An arginine in a helix of the target, a DUF2835 family protein from Nitrospirota, sits among the acidic side chains of an antibody Fv, the starting design. Every structure and binding outcome here is a computed prediction, with no measured affinity behind it.

Target sequence: MPEVRVFLDISAQEFLAYYQGRADAVLARANDGRTVQFPARVLRPFLTRQGIVGEFLIRFDEQQKFVAIQRLHEEAPPSRTSETS

Starting design: VH: QVQLVESGGGVVRPGRSLRLSCAASGFTFSGYDMNWVRQAPGKGLEWVAYIESILDVIYYRDSVKGRFTISRDDSKNTLYLQMNSLRTEDTAVYYCAREVDIYDGGIYESDIIDVWGLGTTVTVSS VL: DIVMTQSPLSLSVTPGEPASISCRSSQSLDLWGDLTALDWYLQKPGHSPQLLIYLASKRASGVPDRFSGSGSGTEYTLKISRVEAEDVGVYYCMQNLKIPYTFGQGTKLEIK

Predicted structure:
């Protein structure tokens, strides 16, 4: 059970705080309801002008320390905020 | 092949300005963070400035803050360093350098500086 | 700033013999897992630097397997199992954990 799925929706402005050294870690709610913490630096490759958006798989070791993160989909799924019909 | 070519170096007196350019080819320039690194004659390497590719976040070494401005023009595949109020201690070869994301098995690991330009020489002397 | 200290600063090696270069950082360069933010560069005479080793132990593309890197925390080593004439130049370690990125002083490798 060392893997956790999270959906992230971090604005570019919110993520800027990490570049300026004001926050070192991200707190996120996992799909299974757990709160997880991992280094903000690892999100750098996923940044766009829309910020960090999408579903991610996060791996932790047996001591609950961060190991790795990967994006699960090419784009974030259309969120529940997308609504045309 | 990936290539970085600097230009704009020269000999100037203290207090003057120079603008360095770095022409990039062989890769999609707009997707990469970029750095300037310098090397004084007979000395080691010294990082100068960084510009991030998405949000244009910029960092400088303390000794050049307020005097140097890093910028990029993605439409021209070119990185710039505007150097104002030059001092004799700014004398160096200036390299531009590409920063790349490293993955292993599809998992992000870190960023590294993987490619360096040819260098352009700046001499600041009375 | 993280201070990077190399030793020796100069090294003279008979061709075919091994060489070892140390790099010490003023604070840990550990990232996550077993990864560390320590890279090695070679600057051959008259040339710009080229990447040799990244993440302390991984060889860059095209780097011969006689080059190897190791270490974690604050102590790192670059080894050349059999020095060749083309290995002449100045070797630098660099940390990319924190801005400003910082380099060791360099180790000049020469052939006896």
């Amino acid at each position: 059970m060392p893997e956790v799925r999270v959906f992230l929706d971090i604005s570019a402005q919110e993520f800027l705080a990490y570049y300026q050294g004001r926050a070192d870690a991200v707190l996120a709610r996992a799909n299974d309801g757990r709160t997880v913490q991992f280094p903000a630096r690892v999100l750098r490759p996923f940044l766009t002008r829309q910020g960090i958006v999408g579903e991610f798989l996060i791996r932790f070791d047996e001591q609950q320390k961060f190991v790795a993160i990967q994006r699960l989909h090419e784009e974030a799924p259309p969120s529940r905020t997308s609504e045309t019909s | 092949q990936v290539q970085l070519v600097e230009s704009g170096g020269g000999v100037v007196r203290p207090g003057r300005s120079l603008r360095l350019s770095c022409a990039a080819s062989g890769f999609t320039f707009s997707g990469y963070d970029m750095n300037w690194v310098r090397q004084a004659p007979g000395k080691g390497l010294e990082w100068v400035a960084y510009i991030e590719s998405i949000l244009d976040v910029i960092y400088y070494r303390d000794s050049v803050k307020g005097r140097f401005t890093i910028s990029r023009d993605d439409s021209k595949n070119t990185l710039y360093l505007q150097m104002n109020s030059l001092r004799t201690e700014d004398t160096a070869v200036y390299y531009c350098a590409r920063e790349v994301d490293i993955y292993d098995g599809g998992i992000y690991e870190s960023d590294i500086i993987d490619v360096w330009g040819l260098g352009t020489t700046v001499t600041v002397s009375s | 700033d993280i201070v990077m200290t190399q030793s020796p600063l100069s090294l003279s090696v008979t061709p075919g013999e091994p060489a070892s270069i140390s790099c010490r950082s003023s604070q840990s360069l550990d990232l996550w897992g077993d990864l560390t933010a320590l890279d090695w560069y070679l600057q051959k005479p008259g040339h710009s630097p080229q990447l040799l080793i990244y993440l302390a132990s991984k060889r860059a593309s095209g780097v011969p397997d006689r080059f190897s890197g190791s270490g974690s925390g604050t102590e790192y080593t670059l080894k050349i199992s059999r020095v060749e004439a083309e290995d002449v130049g100045v070797y630098y370690c660099m940390q990319n954990l924190k801005i400003p990125y910082t380099f060791g002083q360099g180790t000049k490798l020469e052939i006896k």

Numbering runs sequentially along each chain, without an antibody scheme. The arginine is target R44, which forms salt bridges with heavy D33, E99 and D111 and a hydrogen bond with heavy Y50. CDR-H2 covers the patch around target Y19 and L47, CDR-H3 lies over target P45, and the light chain meets target R41, V42 and F66.

## Round 1: heavy 107

Heavy I107->V leaves predicted binding about the same. Both side chains rest against target A68 from CDR-H3, so the extra carbon of isoleucine seems to add little. The starting design remains the running best.

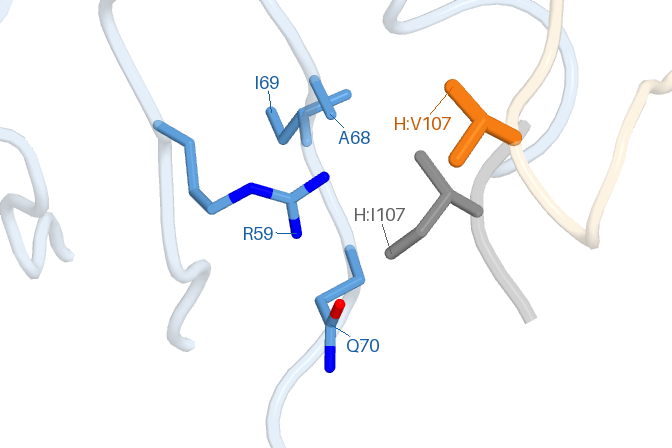
Heavy I107->V, with the old side chain gray, the new one orange, and target A68, I69 and Q70 blue. In every panel, a dashed line is a polar contact in that particular model; a bond that most other predictions lack is treated as absent in the text.

## Round 2: heavy 108

With heavy Y108->G, predicted binding is weaker. The tyrosine in CDR-H3 lies against target V42 and P45, a nonpolar patch that glycine has no side chain to cover. The variant cannot be placed reliably on the target, so lost packing is only a likely explanation. Tyrosine stays.

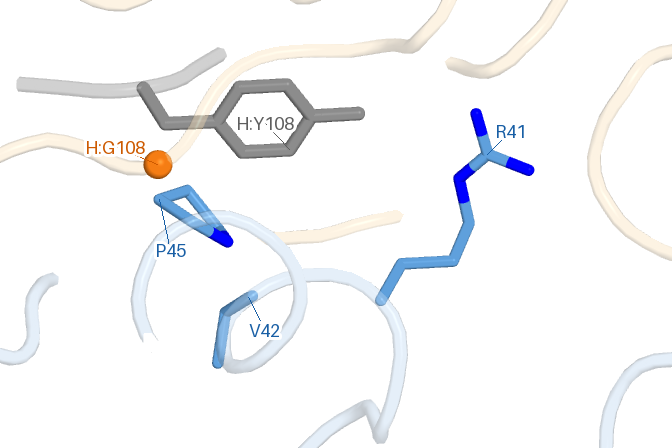
Heavy Y108->G beside target R41, V42 and P45.

## Round 3: heavy 103 and 105

Heavy Y103->F + G105->N gives a large predicted gain. In CDR-H3, the tyrosine touches target P45, whereas phenylalanine also reaches target F46 and S82 and pairs its backbone with that of target E83. Heavy N105 only grazes target Q70, where glycine has no stable contact.

The target's C-terminal stretch joins in elsewhere too: heavy R98 forms a salt bridge with target E83, and heavy D101 with target R80, while heavy I107 leaves target A68. Removing the hydroxyl may suit the ring to a nonpolar site, but neither mutation can be credited alone. Both enter the running best.

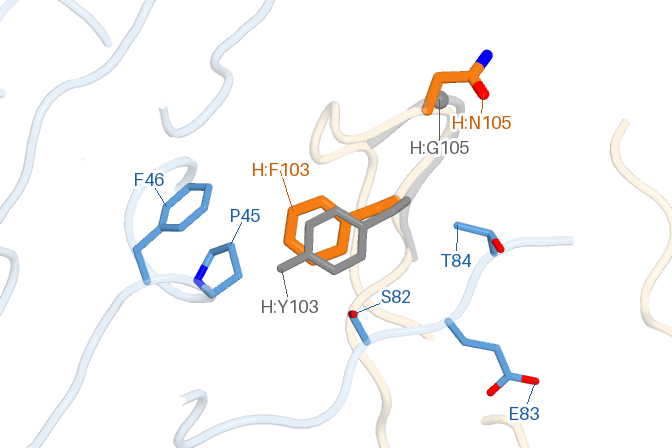
Heavy Y103->F + G105->N near target P45, F46, S82 and E83, with the old binder laid onto the new pose.

## Round 4: heavy 101

Heavy D101->F makes a better predicted binder. The aspartate in CDR-H3 touches target P45, pairs its charge with R80 and bonds to the E83 backbone. Phenylalanine gives up the salt bridge, lies against target R44, P45 and R80, and makes backbone hydrogen bonds with target R80 and S82.

Arginine offers a hydrocarbon stem and a flat face as well as a charge, which probably lets a ring fit here. Heavy Y32 and S53 also pick up target R80, and heavy I102 reaches target T84. The mutation joins the running best.

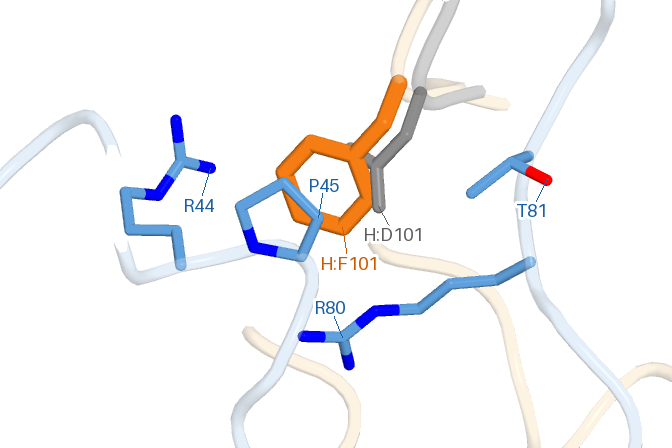
Heavy D101->F among target R44, P45, R80 and T81.

## Round 5: heavy 31 and 57

Heavy G31->N + V57->D brings a predicted loss. In CDR-H1, asparagine turns a faint contact with target R80 into a backbone hydrogen bond. In CDR-H2, valine rests on target Y19, but aspartate meets target L16 in a shifted pose. A charge on this nonpolar patch may be the cost, though the two effects are not separated. Neither is kept.

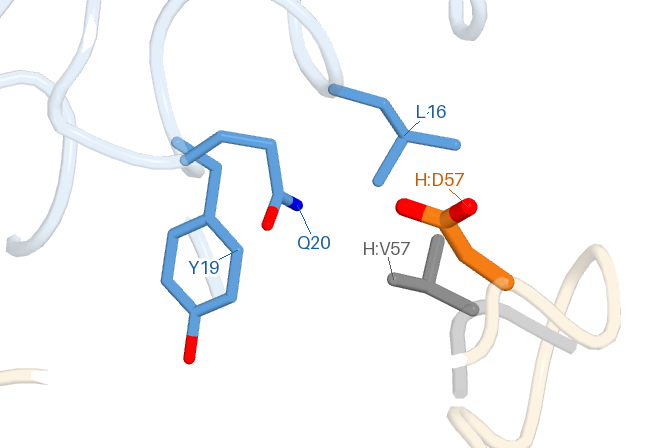
Heavy V57->D near target L16, Y19 and Q20.

## Round 6: heavy 33 and 101

Predicted binding is weaker with heavy D33->S + F101->I. Serine in CDR-H1 loses the aspartate's salt bridges to target R44 and R80. Isoleucine retains the backbone bonds and the packing against target P45 and R80, but trades target R44 for T81. Both mutations take something from target R44, a plausible reason for the loss. The running best stands.

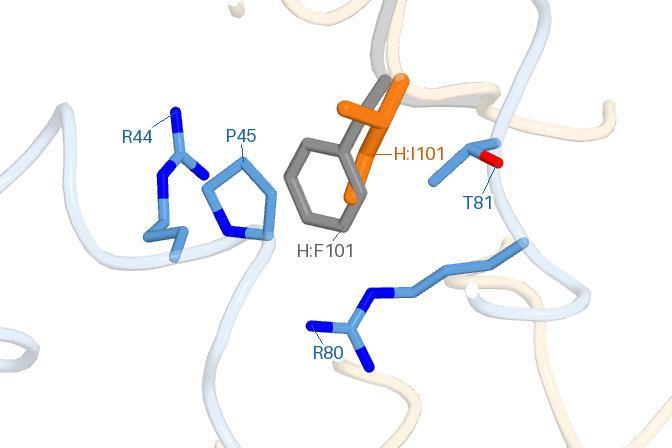
Heavy F101->I with target R44, P45, R80 and T81.

## Round 7: heavy 101 and 105

Heavy F101->E + N105->T is a far poorer predicted binder. Of the ring's contacts, glutamate keeps only target P45, and threonine loses the backbone bond to target E83. Despite the nearby arginines, the new acid forms no salt bridge. CDR-H3 appears to loosen its hold on the target's C-terminal stretch, and the pair is dropped.

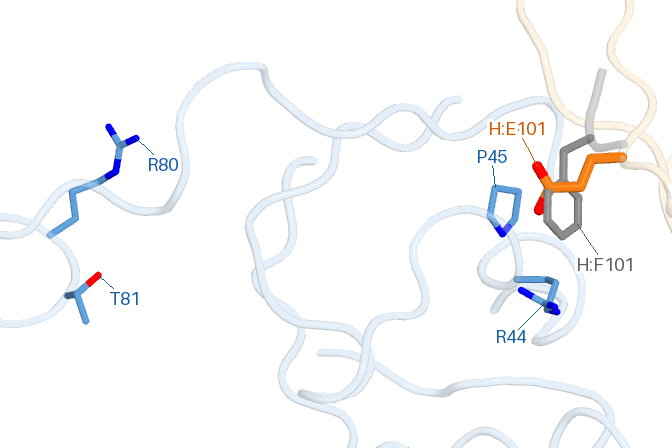
Heavy F101->E beside target R44, P45, R80 and T81.

## Round 8: heavy 103

Heavy F103->S causes a large predicted loss. Phenylalanine sits against target P45, F46 and T81, with backbone bonds to target S82 and T84. Serine merely brushes target T81, and the pose moves. It has the same backbone groups, so the ring probably holds them in place for pairing. Phenylalanine stays.

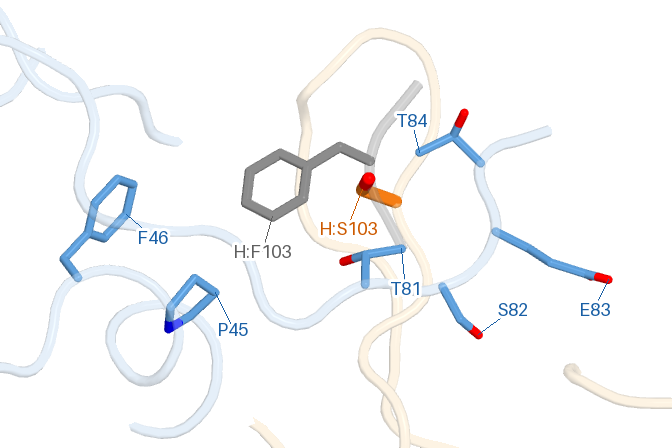
Heavy F103->S with target P45, F46 and T81 through T84.

## Round 9: heavy 107

Heavy I107->V, now on the updated running best, again makes little difference to predicted binding. Isoleucine here leans on target Q70, while valine skims target A68, I69 and Q70. Close packing at this spot seems to matter little. The mutation is not carried forward.

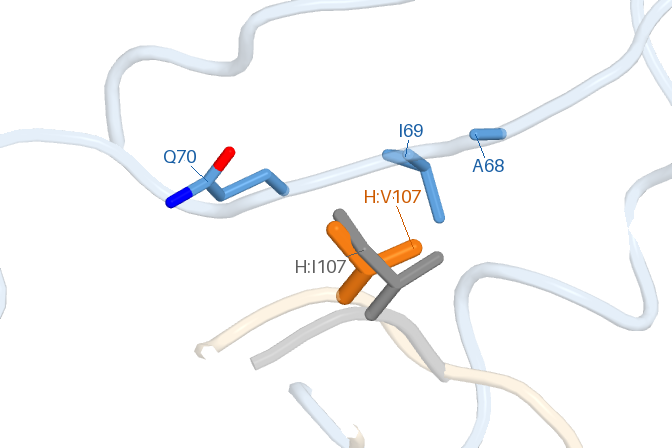
Heavy I107->V alongside target A68, I69 and Q70.

## Round 10: heavy 55 and 108

With heavy L55->P + Y108->H, predicted binding is much weaker. Leucine in CDR-H2 contacts target L47, and tyrosine covers target V42 and P45. No dependable pose emerges for the variant, so its contacts cannot explain the result. Proline may distort the loop, and histidine offers a smaller, more polar ring. Both are set aside.

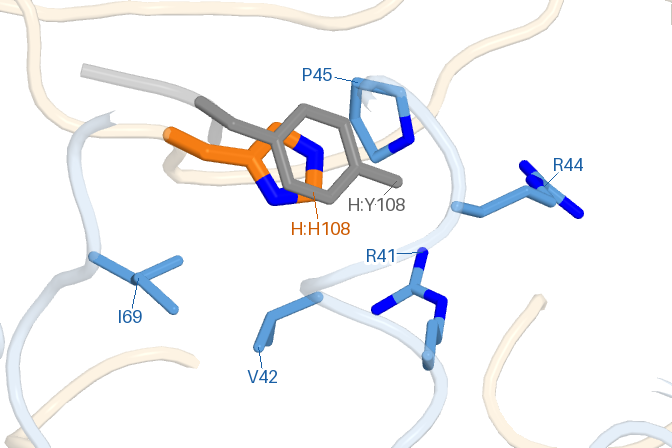
Heavy Y108->H near target R41, V42, R44 and P45.

## Round 11: light 97

Light L97->K is about level with the running best in predicted binding. This CDR-L3 residue bonds to target R41 through its backbone, as lysine also does. Heavy D33, E52 and S53 lose their polar contacts with target R80, which suggests that those are dispensable. Leucine is retained.

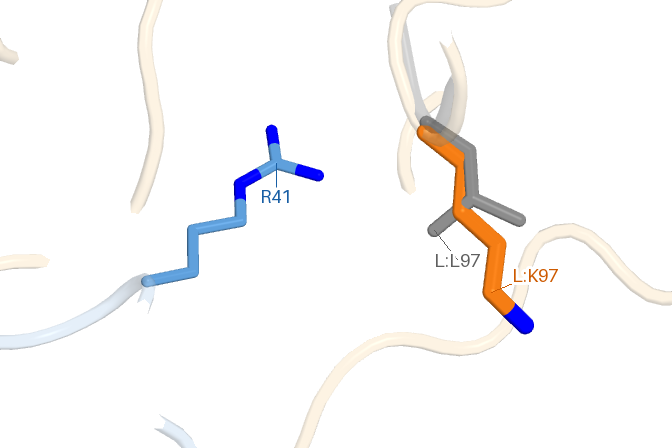
Light L97->K next to target R41.

## Round 12: heavy 102 and 108

Heavy I102->T + Y108->H produces a large predicted loss. Threonine gives up the isoleucine's contact with target T84. Histidine leaves target V42, keeps P45, meets R41 and R44, and bonds to the R41 backbone. The pose shifts, and heavy Y50 loses target R44. The new contacts apparently fail to replace the nonpolar ones, though either mutation could be responsible. Neither is kept.

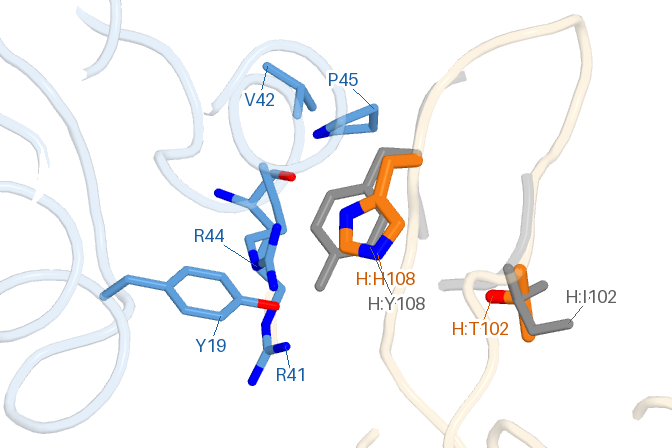
Heavy I102->T + Y108->H near target R41, V42, R44 and P45, with the old binder laid onto the new pose.

## Round 13: light 31

Light L31->F makes a much poorer predicted binder. Leucine in CDR-L1 hardly reaches target R41, and phenylalanine packs against it, so the local contact does not explain the loss. The bulkier ring may disturb the wider interface, where target R44 exchanges heavy Y50 for heavy E52 and S53. The running best is unchanged.

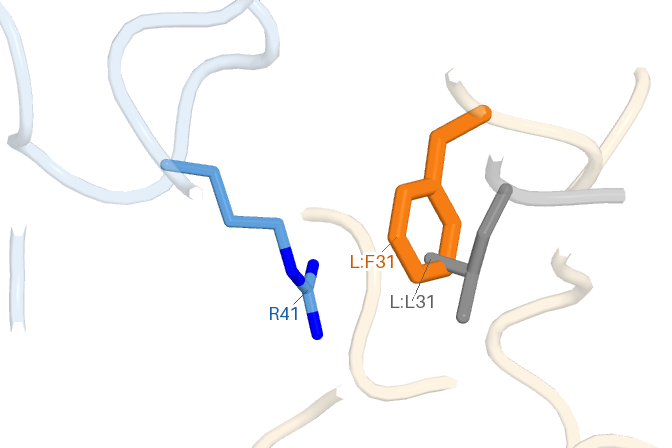
Light L31->F beside target R41.

## Round 14: light 32

After light W32->L, predicted binding is far weaker. Tryptophan in CDR-L1 spans target R41, V42 and F66, whereas leucine meets target P39 in an altered pose. The broad indole likely anchors the light chain across a patch too wide for leucine. Tryptophan stays.

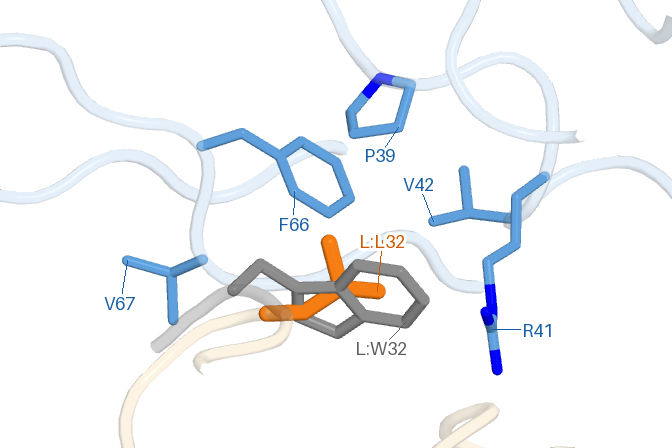
Light W32->L among target P39, R41, V42 and F66.

## Round 15: heavy 50 and light 32

Heavy Y50->F + light W32->A gives a large predicted loss. Without its hydroxyl, heavy F50 cannot hydrogen-bond to target R44 and only grazes target Y19. Light A32 keeps target F66 but loses R41 and V42. This fits a need for the indole, although the hydroxyl's share is unresolved. The pair is discarded.

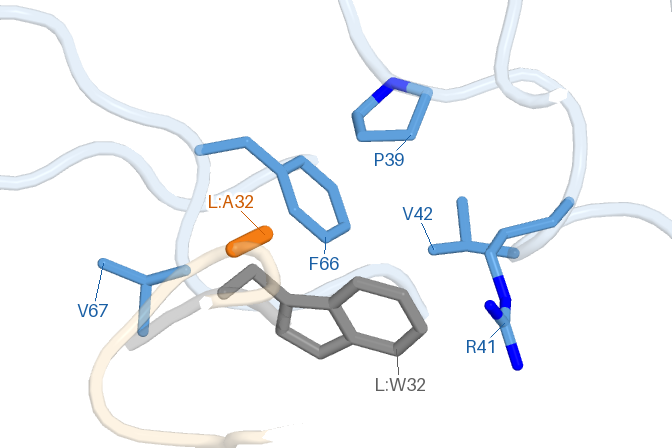
Light W32->A with target P39, R41, V42 and F66.

## Round 16: heavy 55 and 59

Heavy L55->H + Y59->N is a far poorer predicted binder. Histidine leaves the leucine's place on target L47 and just brushes target R49. Asparagine, probably too short, loses the tyrosine's hydrogen bond to the target Y19 backbone. Both changes remove CDR-H2 contacts, so neither alone takes the blame, and the running best holds.

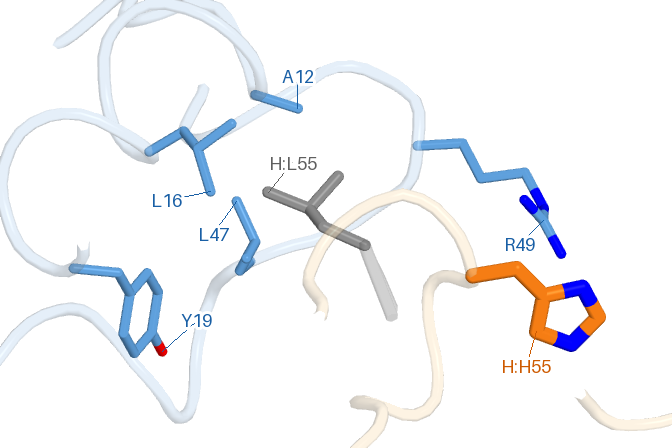
Heavy L55->H near target A12, L16, Y19, L47 and R49.

## Round 17: heavy 52 and 102

Heavy E52->D + I102->L weakens predicted binding. Glutamate lies along target Y19 and forms a salt bridge with target R80, while the shorter aspartate pairs with target R44. Leucine loses the isoleucine's packing on target T84 and scarcely meets S82. Heavy V57 and Y59 also let go of target Y19, so length and shape may matter even in conservative swaps. Neither is adopted.

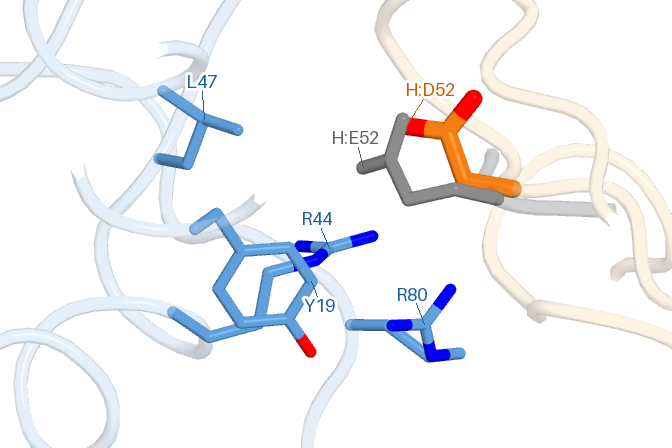
Heavy E52->D among target Y19, R44, L47 and R80.

## Round 18: heavy 101

Heavy F101->Q leads to a large predicted loss. Glutamine keeps target P45 but loses the packing on target R44 and R80 and the backbone bonds to R80 and S82, and the pose shifts. As a lone mutation, it supports the inference that this site prefers a large nonpolar surface to a flexible polar side chain. Phenylalanine is retained.

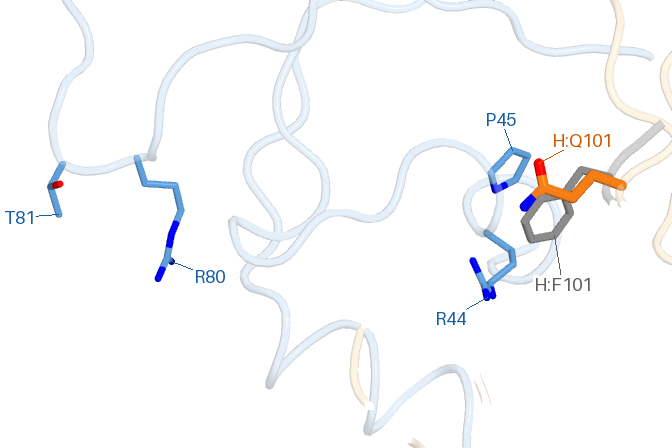
Heavy F101->Q beside target R44, P45, R80 and T81.

## The final design

The overall best is the round 4 design, carrying heavy D101->F + Y103->F + G105->N. Its predicted binding is far stronger than that of the start, and its interface is modelled with moderate confidence.

Final sequence: VH: QVQLVESGGGVVRPGRSLRLSCAASGFTFSGYDMNWVRQAPGKGLEWVAYIESILDVIYYRDSVKGRFTISRDDSKNTLYLQMNSLRTEDTAVYYCAREVFIFDNGIYESDIIDVWGLGTTVTVSS VL: DIVMTQSPLSLSVTPGEPASISCRSSQSLDLWGDLTALDWYLQKPGHSPQLLIYLASKRASGVPDRFSGSGSGTEYTLKISRVEAEDVGVYYCMQNLKIPYTFGQGTKLEIK

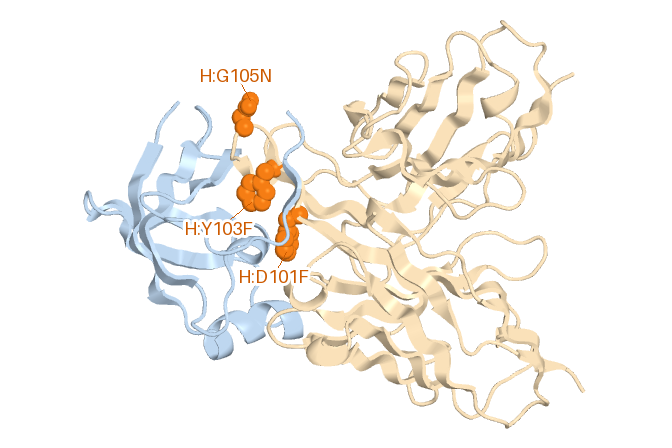
The whole final complex, with the target pale blue, the binder pale orange and the side chains that differ from the start as orange spheres.

## What this target wants

The predictions favor aromatic side chains along the target helix from R41 to F46. Phenylalanines at heavy 101 and 103 both contact target P45 while their backbones pair with the target stretch from R80 to T84. Heavy Y108 covers target V42 and P45, and light W32 spans target R41, V42 and F66. At each of these binder positions, a lone mutation that removes the ring weakens predicted binding. Heavy N105 accompanies them, but its own contribution is not isolated.

Around this core, on the less certain evidence of paired mutations, the predictions favor keeping acids at heavy 33 and 52, hydrogen-bonding tyrosines at heavy 50 and 59, and aliphatic side chains at heavy 55, 57 and 102. Valine at heavy 107 and lysine at light 97 are tolerated without a predicted gain.

The changes to avoid are small or polar replacements for the core rings, added bulk at light 31, and probably charge against target L16 and Y19. Although the site is rich in arginine, an acid is not always its best partner: at heavy 101, the predictions favor a ring lying against the arginines over a salt bridge.